Designing a minibinder against lumazine synthase

An exposed beta strand poses a particular chemical problem. Its backbone offers hydrogen bonds to a partner strand, but water competes for them, and the surrounding side chains must also fit in shape and charge. The site here combined such a strand with loops rich in charged residues. The target was 6,7-dimethyl-8-ribityllumazine synthase from a Marinimicrobia bacterium.

Target sequence: MKIAIVISEFNNDISQNLLNGAFLRFKNNFLKNEKIKFEYEKDYYGRGDTSLTIFRVPGAFEIPAAVSQILKNNSIYDAIVTLGCVIKGKTAHFEFISNSVTNSISQISIHKKTNIPIILGVLTTFDYEQALKRSNPKDKDKGGEVMQAAVDTIKTFNKIKK

Starting binder, a minibinder of 92 residues: SNIDYYLALPPVKNGAGEMDLVVTENGKETEAVMKADGNAKATLYLDGKKVTSEADRQLFLRWVREVPKSDPQAAEHMKDHVKVLSNNFGDV

Modelled complex:
Amino acid sequence: MKIAIVISEFNNDISQNLLNGAFLRFKNNFLKNEKIKFEYEKDYYGRGDTSLTIFRVPGAFEIPAAVSQILKNNSIYDAIVTLGCVIKGKTAHFEFISNSVTNSISQISIHKKTNIPIILGVLTTFDYEQALKRSNPKDKDKGGEVMQAAVDTIKTFNKIKK
Amino acid sequence: SNIDYYLALPPVKNGAGEMDLVVTENGKETEAVMKADGNAKATLYLDGKKVTSEADRQLFLRWVREVPKSDPQAAEHMKDHVKVLSNNFGDV
Repeated sequence: MKIAIVISEFNNDISQNLLNGAFLRFKNNFLKNEKIKFEYEKDYYGRGDTSLTIFRVPGAFEIPAAVSQILKNNSIYDAIVTLGCVIKGKTAHFEFISNSVTNSISQISIHKKTNIPIILGVLTTFDYEQALKRSNPKDKDKGGEVMQAAVDTIKTFNKIKK
Repeated sequence: SNIDYYLALPPVKNGAGEMDLVVTENGKETEAVMKADGNAKATLYLDGKKVTSEADRQLFLRWVREVPKSDPQAAEHMKDHVKVLSNNFGDV
């Protein structure tokens, strides 16, 4: 099981929560070792046929392009999980970025050359407090939720390909 | 006959970095850590204890050599970390 994460670093405390949740869910499913611990700066976890690889971009707008580059240059991943956070400001910038990212990831996911799950984990919230609650691994755990969705969707795609 | 391992890596930046390797060999699990401090000087740890003996150093380096032989993805991610080790301790 090889999963790539594309994570935006903007809203870094939210990104840390999202990545921590996703890591813990991946570890619990595939890397059952108590000495392997989460650190935000680590870009690679695993061994052999089991790995979690983290690719980092500055903001949510860069996530779809990074996903596209992974698909063009790599065939090793069983799924790609996207993680990020866009918090509503006082301008239309929030809605433009949120729609652009969501629509672009959806289009990549359904493209005829995309044969693996592409999971949307970009939070779009009205304020910072909502982002904290949704990202917290001990609360709504959005990062863990989307990692589990990646695992489950891989299983569904495998059934379809039979 | 082969080691079982888990690898976790931050990137090497400006000569600073870390390699976390958990090895199971002959039923014994050991955490092997390399830390480099931005001057590209590396310190090695086995189960949290600083490596000071040649025997322990060679054990650590043997494990580092063995991982890439069977794991091309790990080998790719380890390249800069292996370079730091080679610069500090000789060919890895």

All structures were computed, and every effect on binding was a judgment drawn from those models, with nothing measured.

In the starting model, the binder's first strand paired with the target's backbone at D43, Y44 and G46. Its second and third strands reached the target loop around K35, and its second helix lay against target Y44. Each new design was made from the best so far, the incumbent, and compared with it.

The first design changed E to Y at position 29, and was predicted to bind far more weakly than the incumbent. On the binder's third strand, E29 had hydrogen-bonded to target N33 and rested against K35. The mutant could not be placed reliably. A bulky, neutral ring was probably a poor substitute for a carboxylate beside a lysine.

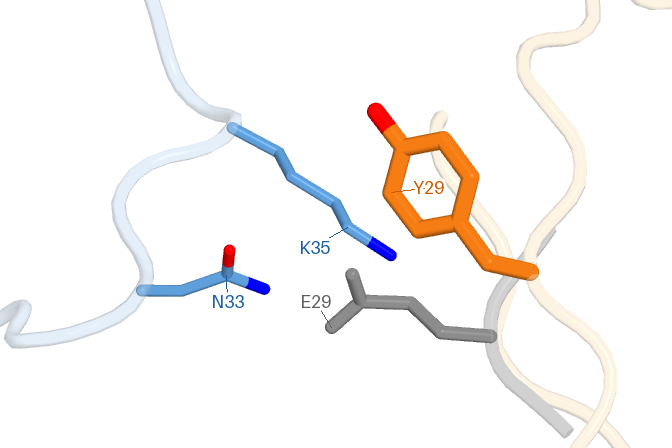
E to Y at binder position 29 near target N33 and K35, with the old side chain gray, the new one orange and target residues blue. These views use one predicted model apiece and draw its polar contacts as dashes; a bond that most other predictions lack is treated as absent in the text.

For V to Q at position 22, the computed verdict was detrimental. V22, on the second strand, had leaned on target K35, whose long hydrocarbon stem can partner a nonpolar group. Glutamine left the binding geometry uncertain, perhaps because it is polar and favors strands less than valine does.

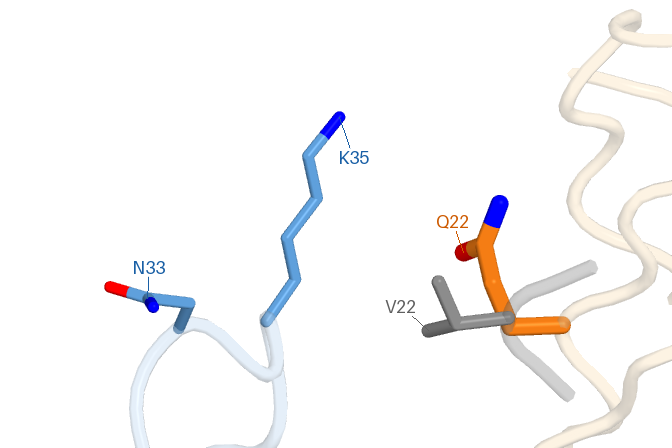
V to Q at binder position 22, with target N33 and K35.

With V to T at position 22, the binder's hold was expected to loosen. Again no dependable complex emerged. Threonine keeps valine's branched shape but swaps a methyl for a hydroxyl, which suggested that the contact with target K35 depended on nonpolar character.

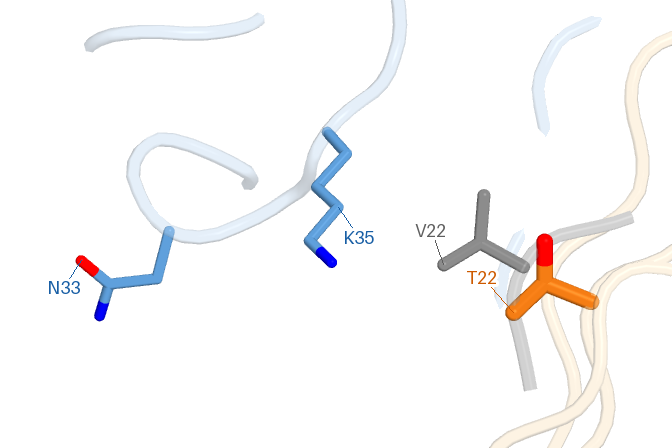
V to T at binder position 22, with target N33 and K35.

According to the prediction, A to R at position 8 made binding much worse. A8 sat in the paired strand, tucked against target K42 and Y45. With arginine the binder found no convincing position. The long, positive side chain may have crowded this spot or been repelled by K42.

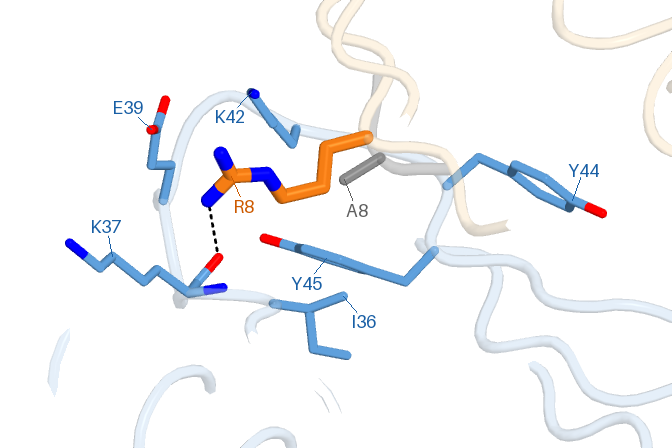
A to R at binder position 8, with target residues including K42 and Y45.

The design with Y to N at position 6 was modelled as a weaker binder than the incumbent. From the first strand, Y6 had spread across target L31, N33 and I36. Asparagine gave no trustworthy arrangement, and was probably too small and polar to cover the leucine and isoleucine.

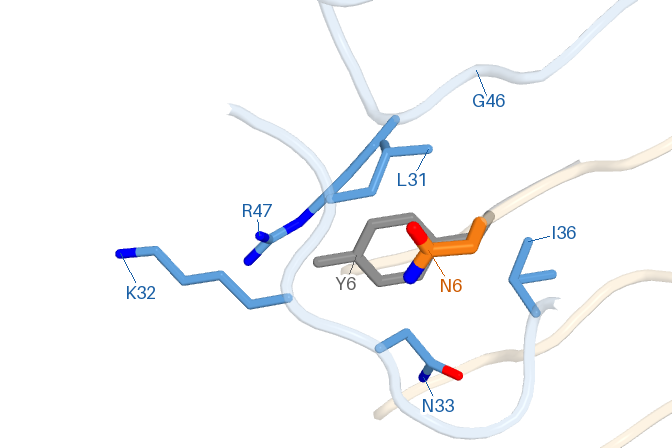
Y to N at binder position 6, with target residues including L31, N33 and I36.

Changing E to T at position 29 was judged harmful to predicted binding. Where glutamate had hydrogen-bonded to target N33 and lain along K35, threonine only grazed them. It apparently lacked the reach, and it also lacked the negative charge.

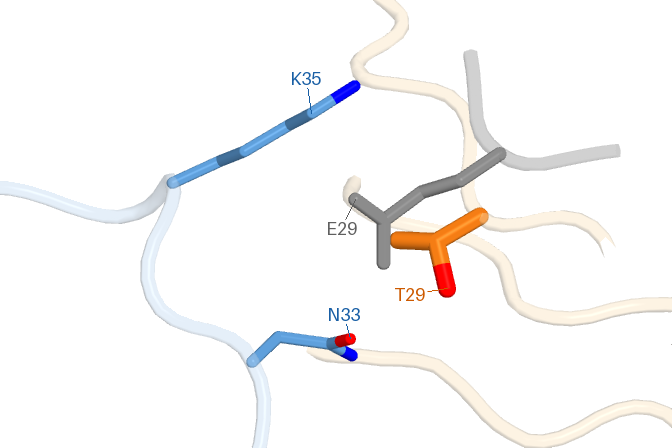
E to T at binder position 29, with target N33 and K35.

With Y to L at position 6, the binder's grip was expected to stay about the same, and the incumbent was kept. Leucine preserved the contacts with target L31 and I36, gave up N33, and touched E34 and R47. Elsewhere, binder V22 left target K35, while binder E29 lost its bond to N33 and neared the like-charged E34. A possible repulsion between binder D20 and target E39 disappeared. Taken with the asparagine result, this suggested that position 6 needed hydrophobic bulk more than an aromatic ring.

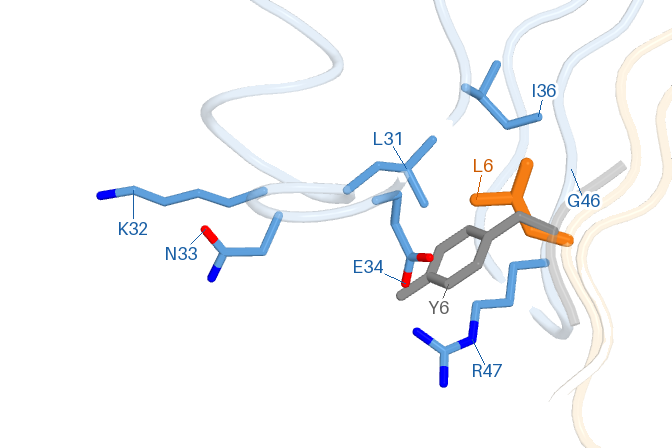
Y to L at binder position 6, with target residues including L31, E34, I36 and R47.

The variant with Q to Y at position 73 was predicted to bind worse. Q73, on the second helix, had hydrogen-bonded to target K2, S51 and T53 while nestling against Y44 and I76. Tyrosine left the complex poorly defined. Its rigid ring probably could not fit this space and satisfy the same polar partners.

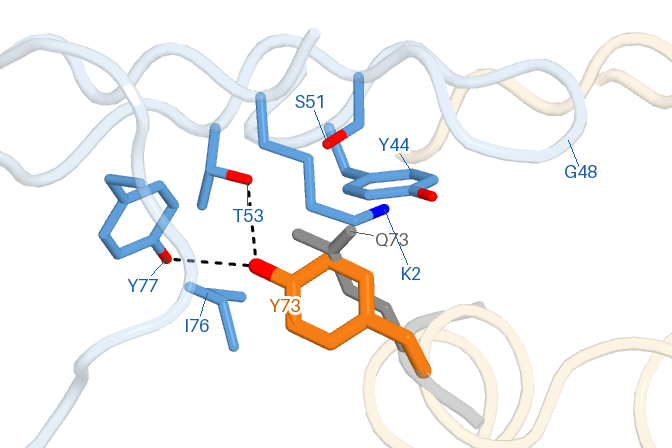
Q to Y at binder position 73, with target residues including K2, Y44, S51 and T53.

Mutating E to K at position 29 weakened predicted binding. The model could not settle on a placement once glutamate's contacts with target N33 and K35 were in question, and a positive charge beside K35 was plausibly unwelcome. Tyrosine, threonine and lysine had all fallen short, consistent with a preference for an acid here.

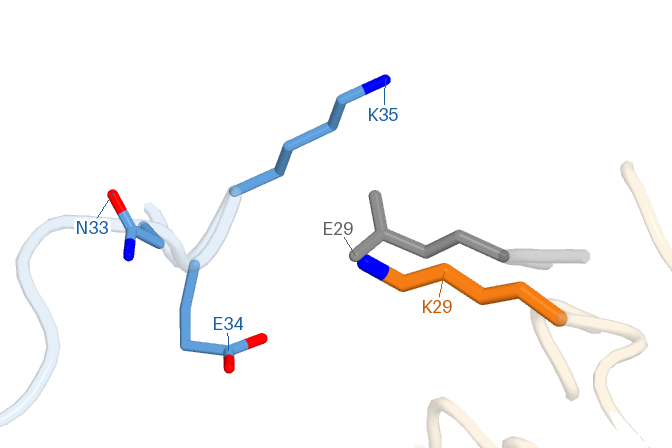
E to K at binder position 29, with target N33, E34 and K35.

For Q to E at position 73 and its neighbors on the helix, see below; the next mutation was V to S at position 22, and its computed effect was unfavorable. Serine made no lasting contact with the target, whereas valine had met K35. Binder Y6 also lost target L31 and N33, and binder E29 lost its bond to N33. Every polar replacement for V22 had fared worse, suggesting that valine helped seat this whole side of the interface.

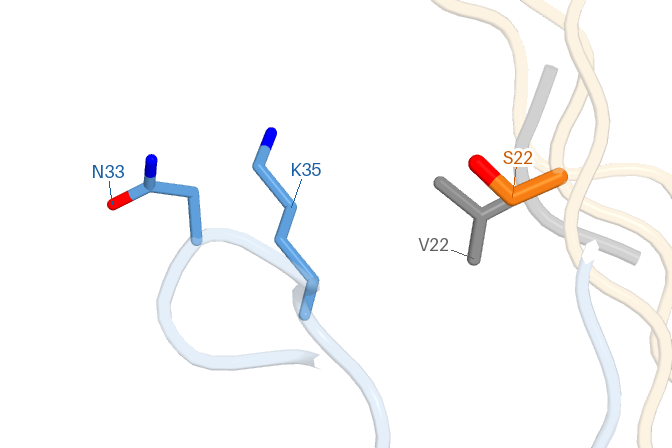
V to S at binder position 22, with target N33 and K35.

With Q to E at position 73, the hold was expected to tighten, and this design became the incumbent. Glutamate, nearly the same shape as glutamine, kept the hydrogen bonds to target S51 and T53 and the contacts with Y44 and I76. The hydrogen bond to target K2 became a salt bridge, the likely source of the gain. Binder V22 also reached target I36, and binder D20 was no longer close to target E39.

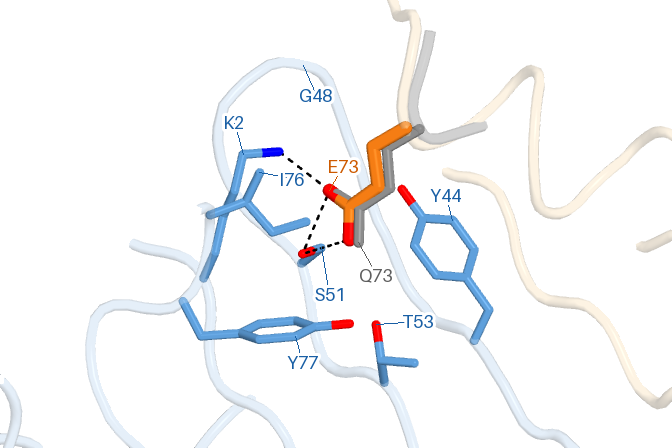
Q to E at binder position 73, with target residues including K2, Y44, S51 and T53.

According to the model, A to W at position 74 bound far worse than the new incumbent. A74, on the same helix, had only brushed target Y44. Tryptophan yielded no credible complex, probably because there was too little room for so large a ring.

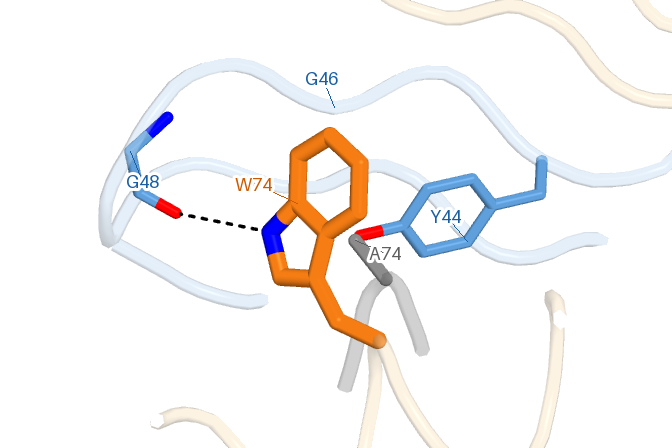
A to W at binder position 74, with target Y44, G46 and G48.

The design with T to V at position 30 was predicted to bind more strongly, and became the incumbent, retaining E73. On the third strand, threonine had made no consistent target contact, and valine only skimmed target K35. So light a touch did not explain the gain, though valine may have steadied the binder's own sheet.

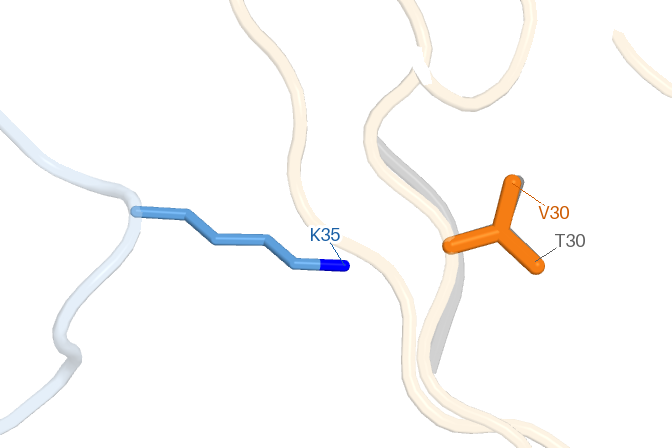
T to V at binder position 30, with target K35.

For Y to N at position 5, the computed verdict was severely detrimental. Y5, on the first strand, had lain against target R47 and hydrogen-bonded to the backbone of G48. Asparagine made only glancing contact with G46 and R47. Binder Y6 lost its contact with target N33 and a hydrogen bond to R47, while binder E29 lost its bond to N33 and approached target E34. The ring, well suited to lying along an arginine, had probably anchored this end of the strand.

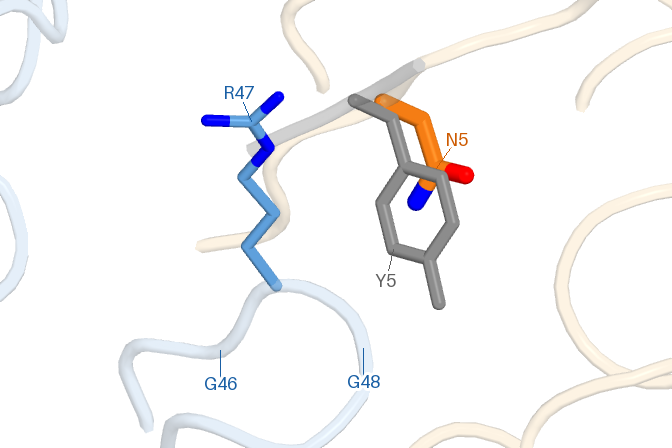
Y to N at binder position 5, with target G46, R47 and G48.

With P to A at position 10, the hold was expected to tighten greatly, and the mutation was kept. At the end of the first strand, proline had touched target E41 and K42, whereas alanine touched only K42. The new contacts arose elsewhere: a backbone hydrogen bond from binder Y5 to target R47, binder Y6 against target K32, and binder E31 against target K35. Proline restricts the backbone, so removing it may have let the strand settle better along the target.

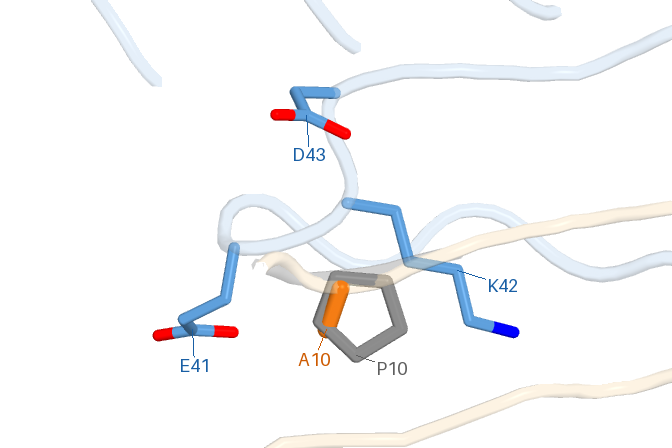
P to A at binder position 10, with target E41, K42 and D43.

This design, combining Q to E at position 73, T to V at position 30 and P to A at position 10, was the best overall. It was predicted to bind far better than the start, with a confidently modelled interface.

Final sequence: SNIDYYLALAPVKNGAGEMDLVVTENGKEVEAVMKADGNAKATLYLDGKKVTSEADRQLFLRWVREVPKSDPEAAEHMKDHVKVLSNNFGDV

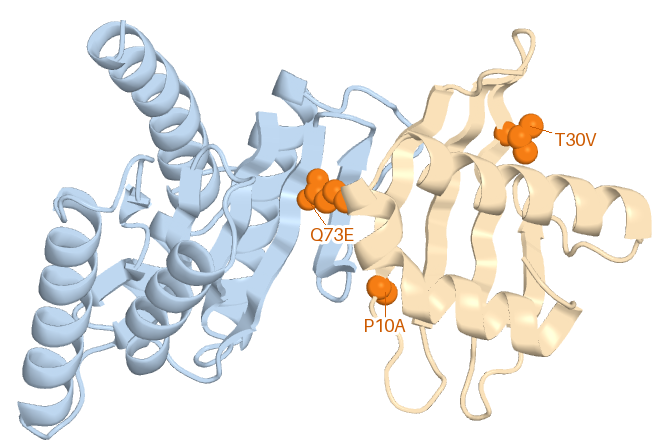
The final complex, with the target pale blue, the binder pale orange and side chains that differ from the start as orange spheres.

The predictions favored a binder whose L7 and L9 paired with the target backbone at D43, Y44 and G46, with alanine at binder positions 8 and 10. They favored tyrosine at position 5 against target R47, a large hydrophobic residue at 6 over target L31 and I36, and valine at 22 and 30 near target K35. Acids faced the target's positive charges in the final model: E73 met K2, E29 and D47 met K35, D20 met K42, and D4 met R47, although of these binder positions only 29 and 73 were varied. The choices to avoid, by these predictions, were large rings at 29, 73 and 74, positive residues at 8 and 29, a short side chain at 29, small polar residues at 5 and 6, polar residues at 22, and proline at 10.